# Antibody Fv variants against a Flavobacterium DUF6150 protein

The target was a DUF6150 family protein from Flavobacterium.

Target sequence: MKKILFTTCFLISFCGYSQEYHIDNTNINSFKVYEVNAPEQADVFVFFVKNKGQINKKYCWFIGKRTATSSPIRYVYFPQQADLKIYRVKIKEQAGYKKGG

Starting Fv: VH: EVTLKESGPALVKPTQTLTLTCTFSGFSLSTDESGVGWIRQPPGKALEWLANIYFEDFKFYNPSLKNRLTISKDTSKNQVVLTMTNMDPVDTATYYCARIGEERIGVWGQGTMVTVSS VL: DIQMTQSPSSLSASVGDRVTITCLASEDIYLQLAWYQQKPGKAPKLLIYAADNLQSGVPSRFSGSGSGTDYTLTISSLQPEDFATYYCQQSKKSSATFGGGTKVEIK

Predicted starting complex, target first:
Amino acid sequence: MKKILFTTCFLISFCGYSQEYHIDNTNINSFKVYEVNAPEQADVFVFFVKNKGQINKKYCWFIGKRTATSSPIRYVYFPQQADLKIYRVKIKEQAGYKKGG
Amino acid sequence: EVTLKESGPALVKPTQTLTLTCTFSGFSLSTDESGVGWIRQPPGKALEWLANIYFEDFKFYNPSLKNRLTISKDTSKNQVVLTMTNMDPVDTATYYCARIGEERIGVWGQGTMVTVSS
Amino acid sequence: DIQMTQSPSSLSASVGDRVTITCLASEDIYLQLAWYQQKPGKAPKLLIYAADNLQSGVPSRFSGSGSGTDYTLTISSLQPEDFATYYCQQSKKSSATFGGGTKVEIK
Repeated sequence: MKKILFTTCFLISFCGYSQEYHIDNTNINSFKVYEVNAPEQADVFVFFVKNKGQINKKYCWFIGKRTATSSPIRYVYFPQQADLKIYRVKIKEQAGYKKGG
Repeated sequence: EVTLKESGPALVKPTQTLTLTCTFSGFSLSTDESGVGWIRQPPGKALEWLANIYFEDFKFYNPSLKNRLTISKDTSKNQVVLTMTNMDPVDTATYYCARIGEERIGVWGQGTMVTVSS
Repeated sequence: DIQMTQSPSSLSASVGDRVTITCLASEDIYLQLAWYQQKPGKAPKLLIYAADNLQSGVPSRFSGSGSGTDYTLTISSLQPEDFATYYCQQSKKSSATFGGGTKVEIK
């Protein structure tokens, strides 16, 4: 019998709630991101998942409605305002790559 | 008051390189959180974004034109320069520069018409 | 990159009519959408930013709404000076893609 489970959640800081966000444009403490269209100008590559249950590693993000475990995030209008410049990828295995050039 | 004005040739021959200068006042790309963008509009057609440059020299290009475009700035002169290589008659358009402010493109130059023909 | 589909491409309406223009984004743009008005021979003029915020000096008959991928510009009572082409534009990603435009003609 193959057992599943989320026993790894509490062992690693990238567990579900650290990669689960909700948009909050009014919160001064929201994590500020800027999405670039040039991978060489990004700090990291991010893959967006369709629900929080699909979060299985760092930089595999879910943005949804506010929940008890989601963190506030907002997209800023200037790259220099961002805490993180991200490049959205279509392949989950590319999440977490650092910019190269 | 924020103003921008485009300058450059009105006529360019096919294969030549177009160089456009945007001279602006009322803000600074060395001290203000701002950007300058270039947008073009062929006669009777829709607006097409070309490139942006920001305060800290971040640059972004329209992917379909990326290999033909270069954007740069001279903050001491309050100028942004766009270079577009290998011009073709389909590139005939009015070229605008505009200030990229928070949440919006709020101020546009008057535009400069560039015709590409033999 | 993000595609912006605007409809209709043109419409005709009478003074006093309610006019509605739609803009569809190829992905969620989280309310980061602007509307511009352009009259012949002129540069575009900003009307609405951040989906529903009216730019200073723009008449209150203009309003924006929407969320996710679907956005709408409404002119509640069309005036003769509203004859123009209208464009939507997303600012969620560093590319500043525009919709194809909607030409509004006064009957």

The site on the target centred on an aromatic-rich stretch from Tyr75 to Gln81 and a segment from Tyr34 to Asn37. It also took in hydrophobic Ile23 and Ile63, polar Gln41, and basic Lys85 and Arg88.

All structures were predicted, and all shifts in binding were computed from them rather than measured. Each variant was built on and compared with the best design so far, called the template. Residues were numbered sequentially along each chain.

## Heavy G35R / light K93E

Heavy Gly35 in CDR-H1 grazed target Phe78, and light Lys93 in CDR-L3 formed a salt bridge with target Glu35. The variant was predicted to lose much of its affinity, and no reliable complex emerged. The charge reversal may have repelled Glu35, or arginine may not have fitted in glycine's place.

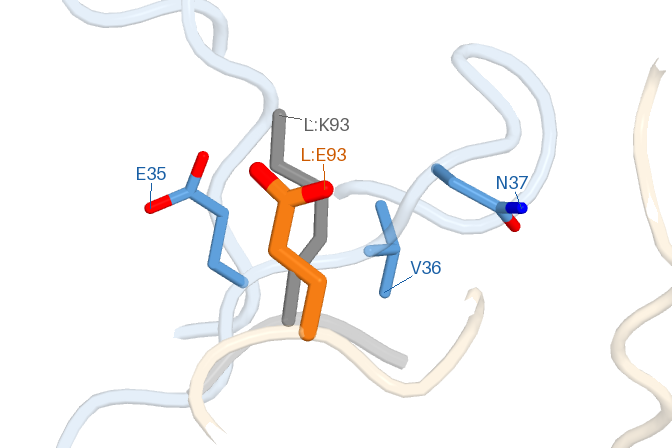
Light K93E overlaid on the template's pose near target Glu35, Val36 and Asn37, with the old side chain gray, the new one orange and target residues blue. Dashes in these pictures mark polar contacts in a single prediction; the text counts only contacts that most of the models share.

## Heavy S34V / light K92R

Heavy Ser34 brushed target Phe78, while light Lys92 paired with target Glu35 and lay against Tyr75, close to Arg88. The prediction was sharply reduced binding, with no dependable pose. Arginine kept the charge, so its bulkier tip or valine's branching may have been responsible.

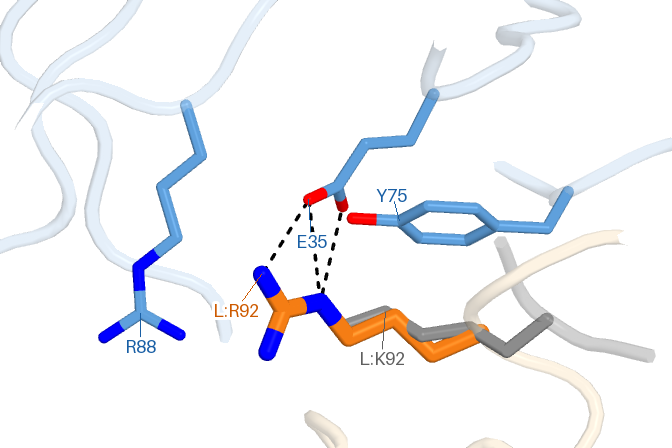
Light K92R with target Glu35, Tyr75 and Arg88.

## Heavy I100L / light L31D

Heavy Ile100 in CDR-H3 scarcely reached target Phe78, and light Leu31 in CDR-L1 had no stable target contact. The changes made the Fv a stronger predicted binder, and it became the template. Neither new residue added a contact, although heavy Asp32 now rested against target Gln80, suggesting an indirect effect on loop shape.

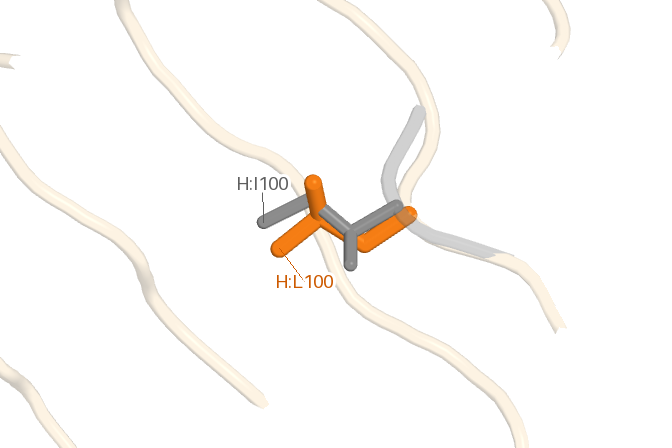
Heavy I100L, with no target residue close enough to draw.

## Heavy R104V / light E27D

Heavy Arg104 skimmed target Tyr77, and light Glu27 formed a salt bridge with target Arg88. A large loss of affinity was predicted. The Fv could not be placed reliably; the shorter aspartate may have fallen short of Arg88, or valine may have disturbed CDR-H3.

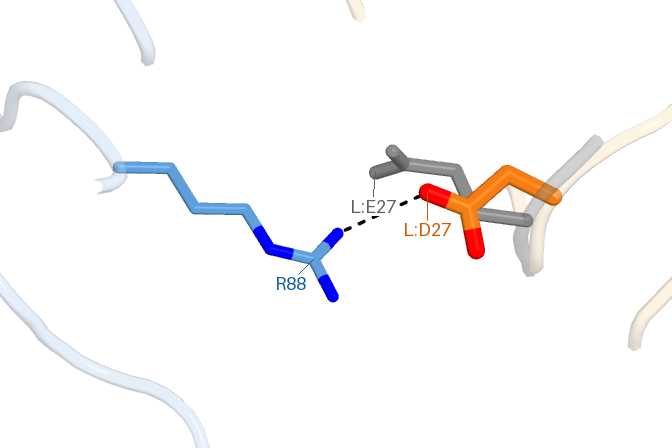
Light E27D with target Arg88.

## Heavy Y54H / light S91I

Heavy Tyr54 in CDR-H2 lay against target Phe78 and Pro79, while light Ser91 just reached target Tyr77. Computed binding fell steeply, and the pose was uncertain. Histidine may have covered the hydrophobic patch less well, or isoleucine may have crowded Tyr77.

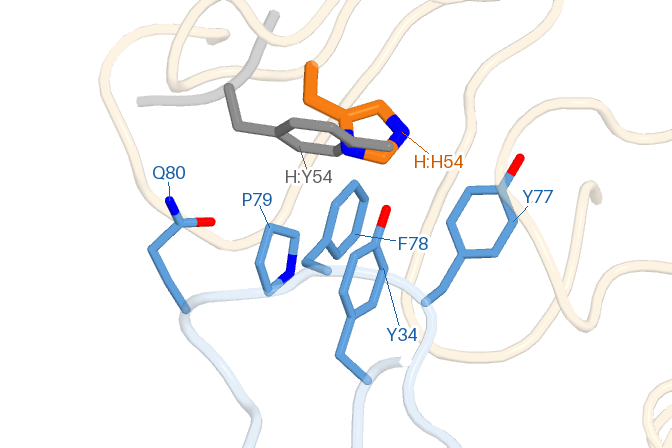
Heavy Y54H with target Tyr34 and Tyr77 to Gln80.

## Light Y30H/S94R

Light Tyr30 nestled against target Ile23, Ile63 and Tyr75. Light Ser94 touched target Tyr34 and hydrogen-bonded to Asn37 and the Glu35 backbone. The changes left a far weaker predicted binder without a credible pose. Arginine was plausibly too large for serine's close fit, and histidine too polar for the isoleucines.

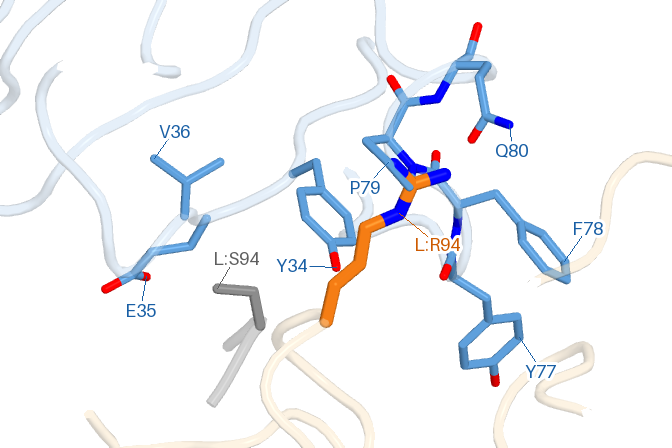
Light S94R overlaid on the template's pose near target Tyr34 to Val36 and Tyr77 to Gln80.

## Heavy F58S / light Y30L

Heavy Phe58 covered target Pro79, Gln80 and Lys85, and light Tyr30 met target Ile23, Ile63 and Tyr75. The variant was expected to bind far less tightly. No reliable complex was obtained, perhaps because each change removed a broad aromatic packing surface.

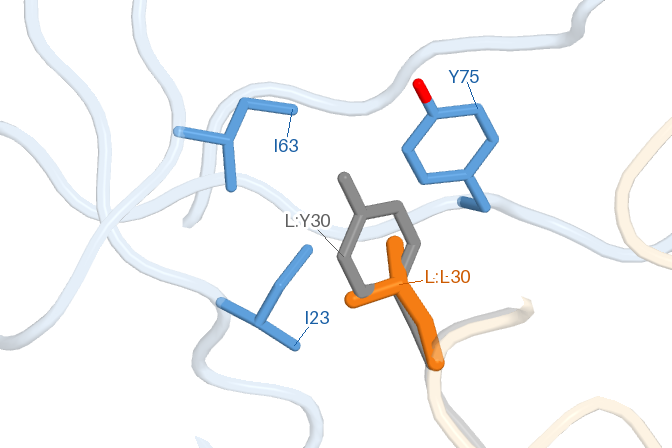
Light Y30L overlaid on the template's pose near target Ile23, Ile63 and Tyr75.

## Light Q32N/S95N

Light Gln32 hydrogen-bonded to the backbone of target Tyr75 and leaned on Tyr77; light Ser95 touched target Asn37. The prediction was reduced binding. Light Asn95 still met Asn37, but light Asn32 only grazed Tyr75, probably for lack of reach. Light Lys92 also lost its salt bridge to target Glu35, although light Tyr30 gained a backbone hydrogen bond with target Asn25.

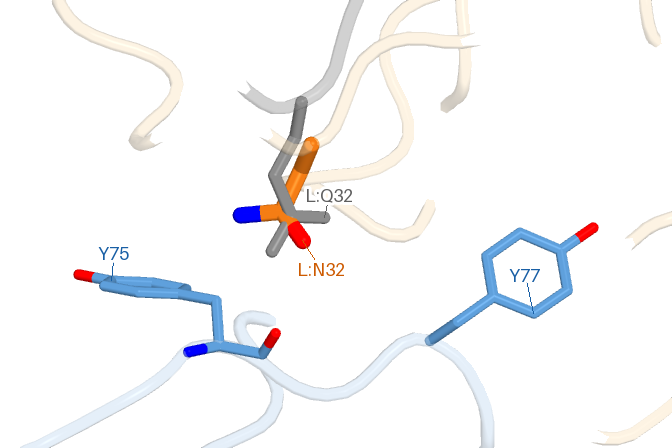
Light Q32N with target Tyr75 and Tyr77.

## Light Y30F/K92D

Both light Tyr30 and light Lys92 contacted target Tyr75, and the lysine paired with target Glu35. The changes rendered the Fv a much poorer predicted binder, with no settled pose. Repulsion between aspartate and Glu35 was a likely cause, though a role for the missing tyrosine hydroxyl could not be excluded.

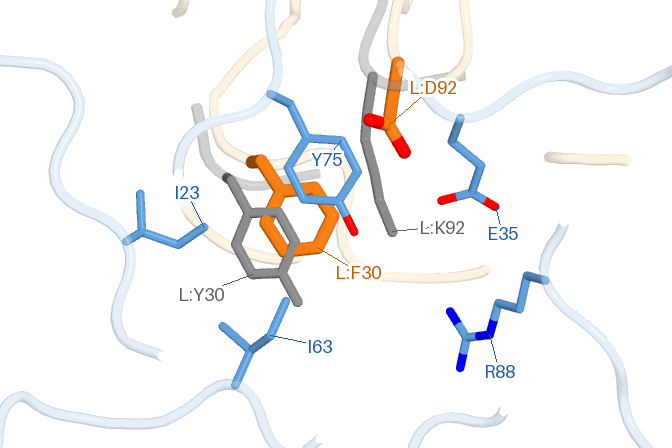
Light Y30F/K92D overlaid on the template's pose near target Ile23, Glu35, Ile63, Tyr75 and Arg88.

## Heavy E56K/E103G

Heavy Glu56 lightly touched target Gln80, and heavy Glu103 had no persistent target contact in this template. The variant was predicted to gain affinity, and both changes were kept. Heavy Lys56 and Gly103 only brushed target Gln80 and Tyr77, respectively, but heavy Thr31, Asp32 and Ser34 gained backbone hydrogen bonds with Gln80. Less negative charge or greater flexibility may have let CDR-H1 settle closer.

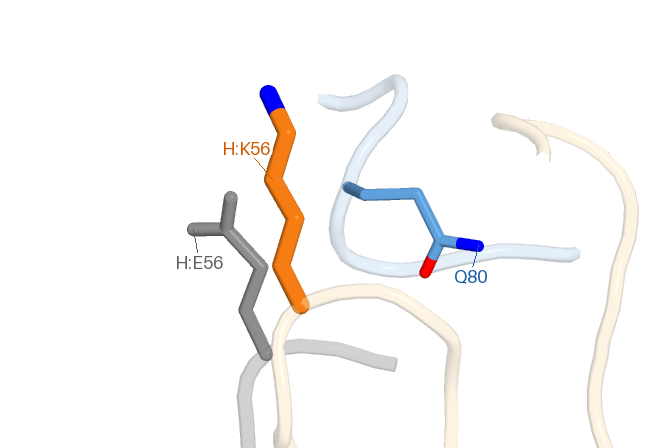
Heavy E56K with target Gln80.

## Light E27Q/S95Q

Light Glu27 paired with target Arg88 while lying near the like-charged Glu35, and light Ser95 met target Asn37. Predicted binding dropped sharply, leaving no trustworthy pose. Losing the salt bridge may have outweighed any relief from repulsion, or light Gln95 may have been too large.

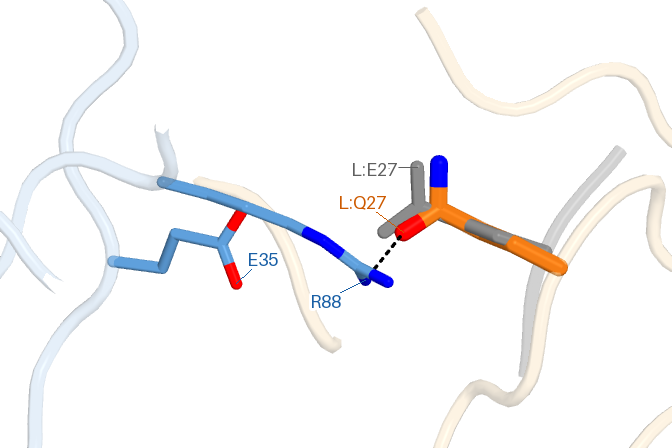
Light E27Q with target Glu35 and Arg88.

## Heavy F58N/Y61T

Heavy Phe58 spanned target Pro79, Gln80 and Lys85, and heavy Tyr61 made a backbone hydrogen bond with target Asn37. The changes made modelled binding far weaker. Heavy Asn58 retained only Pro79, and heavy Thr61 hardly reached Asn37. CDR-H1 lost backbone hydrogen bonds with target Gln80 and Gln81, although light Lys93 gained a salt bridge to target Glu35. Removing the rings probably loosened the heavy chain's fit.

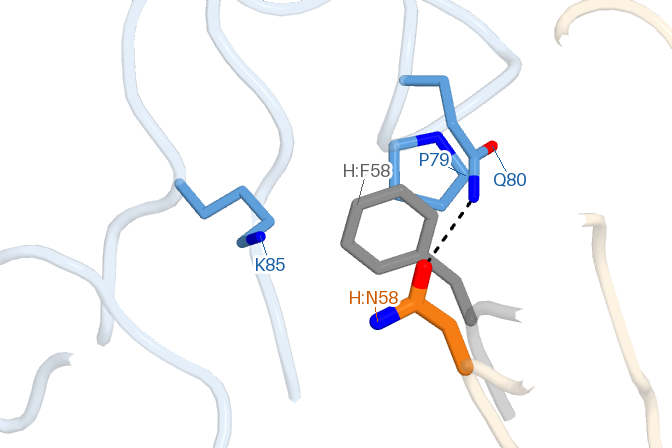
Heavy F58N with target Pro79, Gln80 and Lys85.

## Heavy L100K / light K92N

Heavy Leu100 grazed target Phe78, and light Lys92 engaged target Glu35 and Tyr75. The variant was predicted to lose a great deal of affinity and had no dependable pose. Asparagine's inability to form the salt bridge may have been responsible, as may a new charge near Phe78.

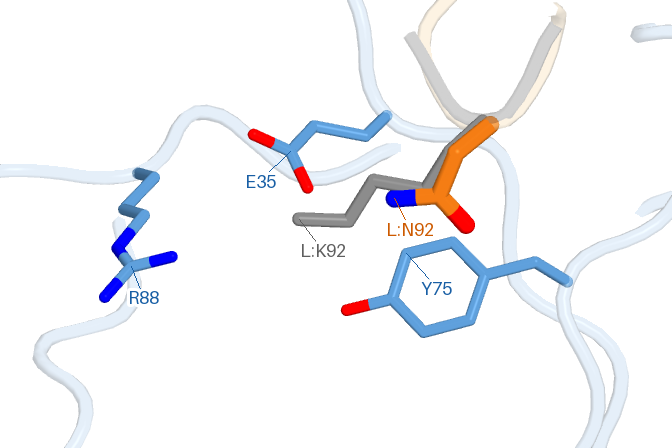
Light K92N overlaid on the template's pose near target Glu35, Tyr75 and Arg88.

## Heavy I105L / light A96W

Neither heavy Ile105 in CDR-H3 nor light Ala96 in CDR-L3 touched the target consistently. The prediction was greatly enhanced binding, and the variant became the template.

The new residues also lacked stable target contacts. Elsewhere, heavy Glu33 gained a hydrogen bond to target Gln81 and heavy Glu102 settled against target Phe78, while heavy Thr31 and Asp32 lost contacts with target Gln80. Tryptophan might have braced the loops from within, but the contacts did not explain so large a gain, and neither change was tested alone.

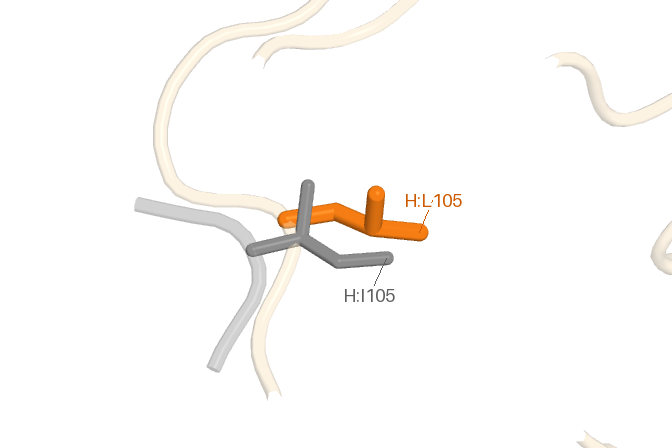
Heavy I105L, with no target residue close enough to draw.

## Heavy S34M / light Q32M

Heavy Ser34 skimmed target Phe78, while light Gln32 bonded to the backbone of target Tyr75 and touched Tyr77. The changes left predicted binding about the same and were not kept. Heavy Met34 remained a marginal contact, light Met32 lay against both tyrosines, and heavy Phe55 lost contact with target Gln80. Packing by light Met32, similar in length to glutamine, may have offset the lost hydrogen bond.

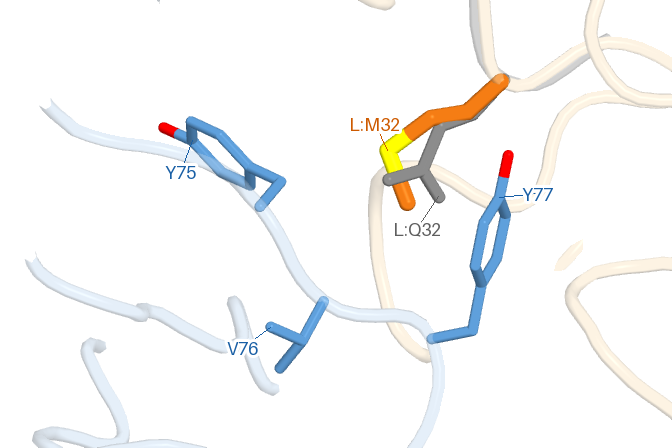
Light Q32M with target Tyr75, Val76 and Tyr77.

## Heavy E102W / light A50F

Heavy Glu102 rested on target Tyr77 and Phe78, and light Ala50 in CDR-L2 just reached Tyr77. The variant was expected to lose much of its affinity. It could not be positioned reliably, possibly because the added rings overcrowded the space around Tyr77.

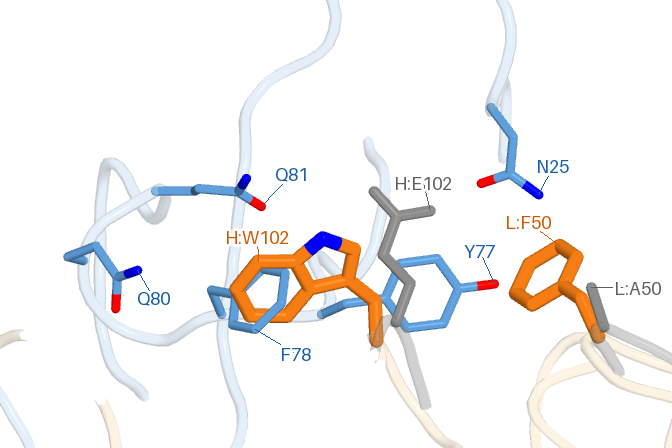
Heavy E102W / light A50F overlaid on the template's pose near target Asn25, Tyr77, Phe78, Gln80 and Gln81.

## Light Y30V/S94K

Light Tyr30 covered target Ile23, Ile63 and Tyr75, and light Ser94 fitted against target Tyr34, Glu35 and Asn37. Computed binding was greatly reduced, with no reliable complex. Valine was probably too small for the hydrophobic patch, or lysine, like arginine, too long for serine's place.

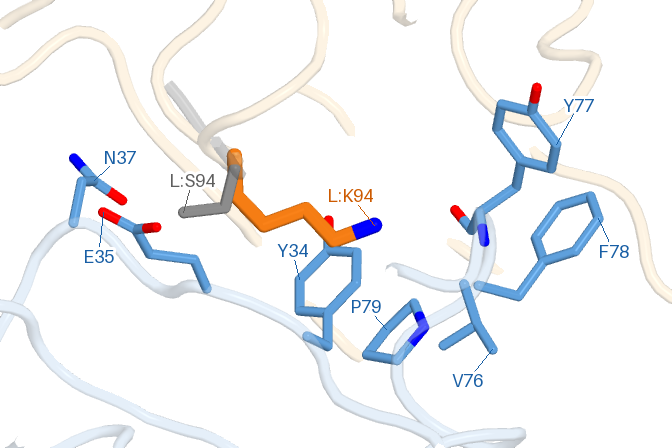
Light S94K overlaid on the template's pose near target Tyr34, Glu35, Asn37 and Val76 to Pro79.

## The best design

The best design combined heavy E56K/I100L/E103G/I105L with light L31D/A96W. It was predicted to bind far better than the starting Fv, and its interface was modelled with confidence.

Final Fv: VH: EVTLKESGPALVKPTQTLTLTCTFSGFSLSTDESGVGWIRQPPGKALEWLANIYFKDFKFYNPSLKNRLTISKDTSKNQVVLTMTNMDPVDTATYYCARLGEGRLGVWGQGTMVTVSS VL: DIQMTQSPSSLSASVGDRVTITCLASEDIYDQLAWYQQKPGKAPKLLIYAADNLQSGVPSRFSGSGSGTDYTLTISSLQPEDFATYYCQQSKKSSWTFGGGTKVEIK

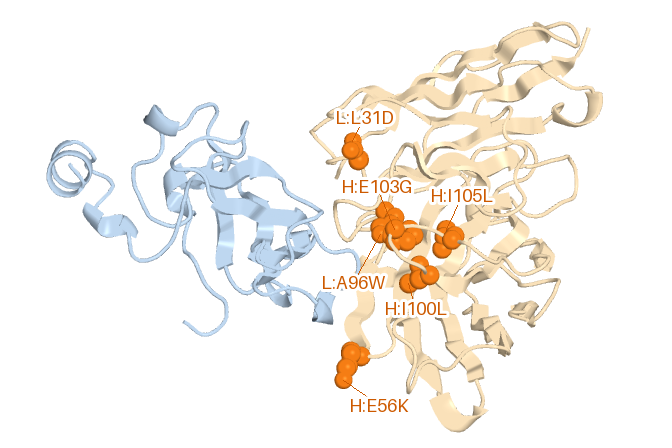
The whole final complex, with the target pale blue, the Fv pale orange and side chains that differ from the start as orange spheres.

## What the predictions favored

On the heavy chain, the predictions favored an aromatic CDR-H2 face, with Tyr54, Phe55, Phe58 and Phe60 over target Phe78 to Gln80 and nearby residues. Heavy Glu33 supplied hydrogen bonds to target Gln80 and Gln81, and heavy Glu102 lay against target Tyr77 and Phe78.

On the light chain, they favored aromatic Tyr30 at the target's isoleucine patch, a side chain of glutamine's length at position 32, and small Ser94 and Ser95 beside target Asn37. Complementary charges were also preferred: light Glu27 for target Arg88, and light Lys92 for target Glu35.

Because changes came in pairs, these preferences remained inferences. Predicted gains came from positions with little or no direct target contact. The predictions argued against removing interface rings, disturbing the charge pairs, or adding bulk at light position 94 or at heavy 102 and light 50 together.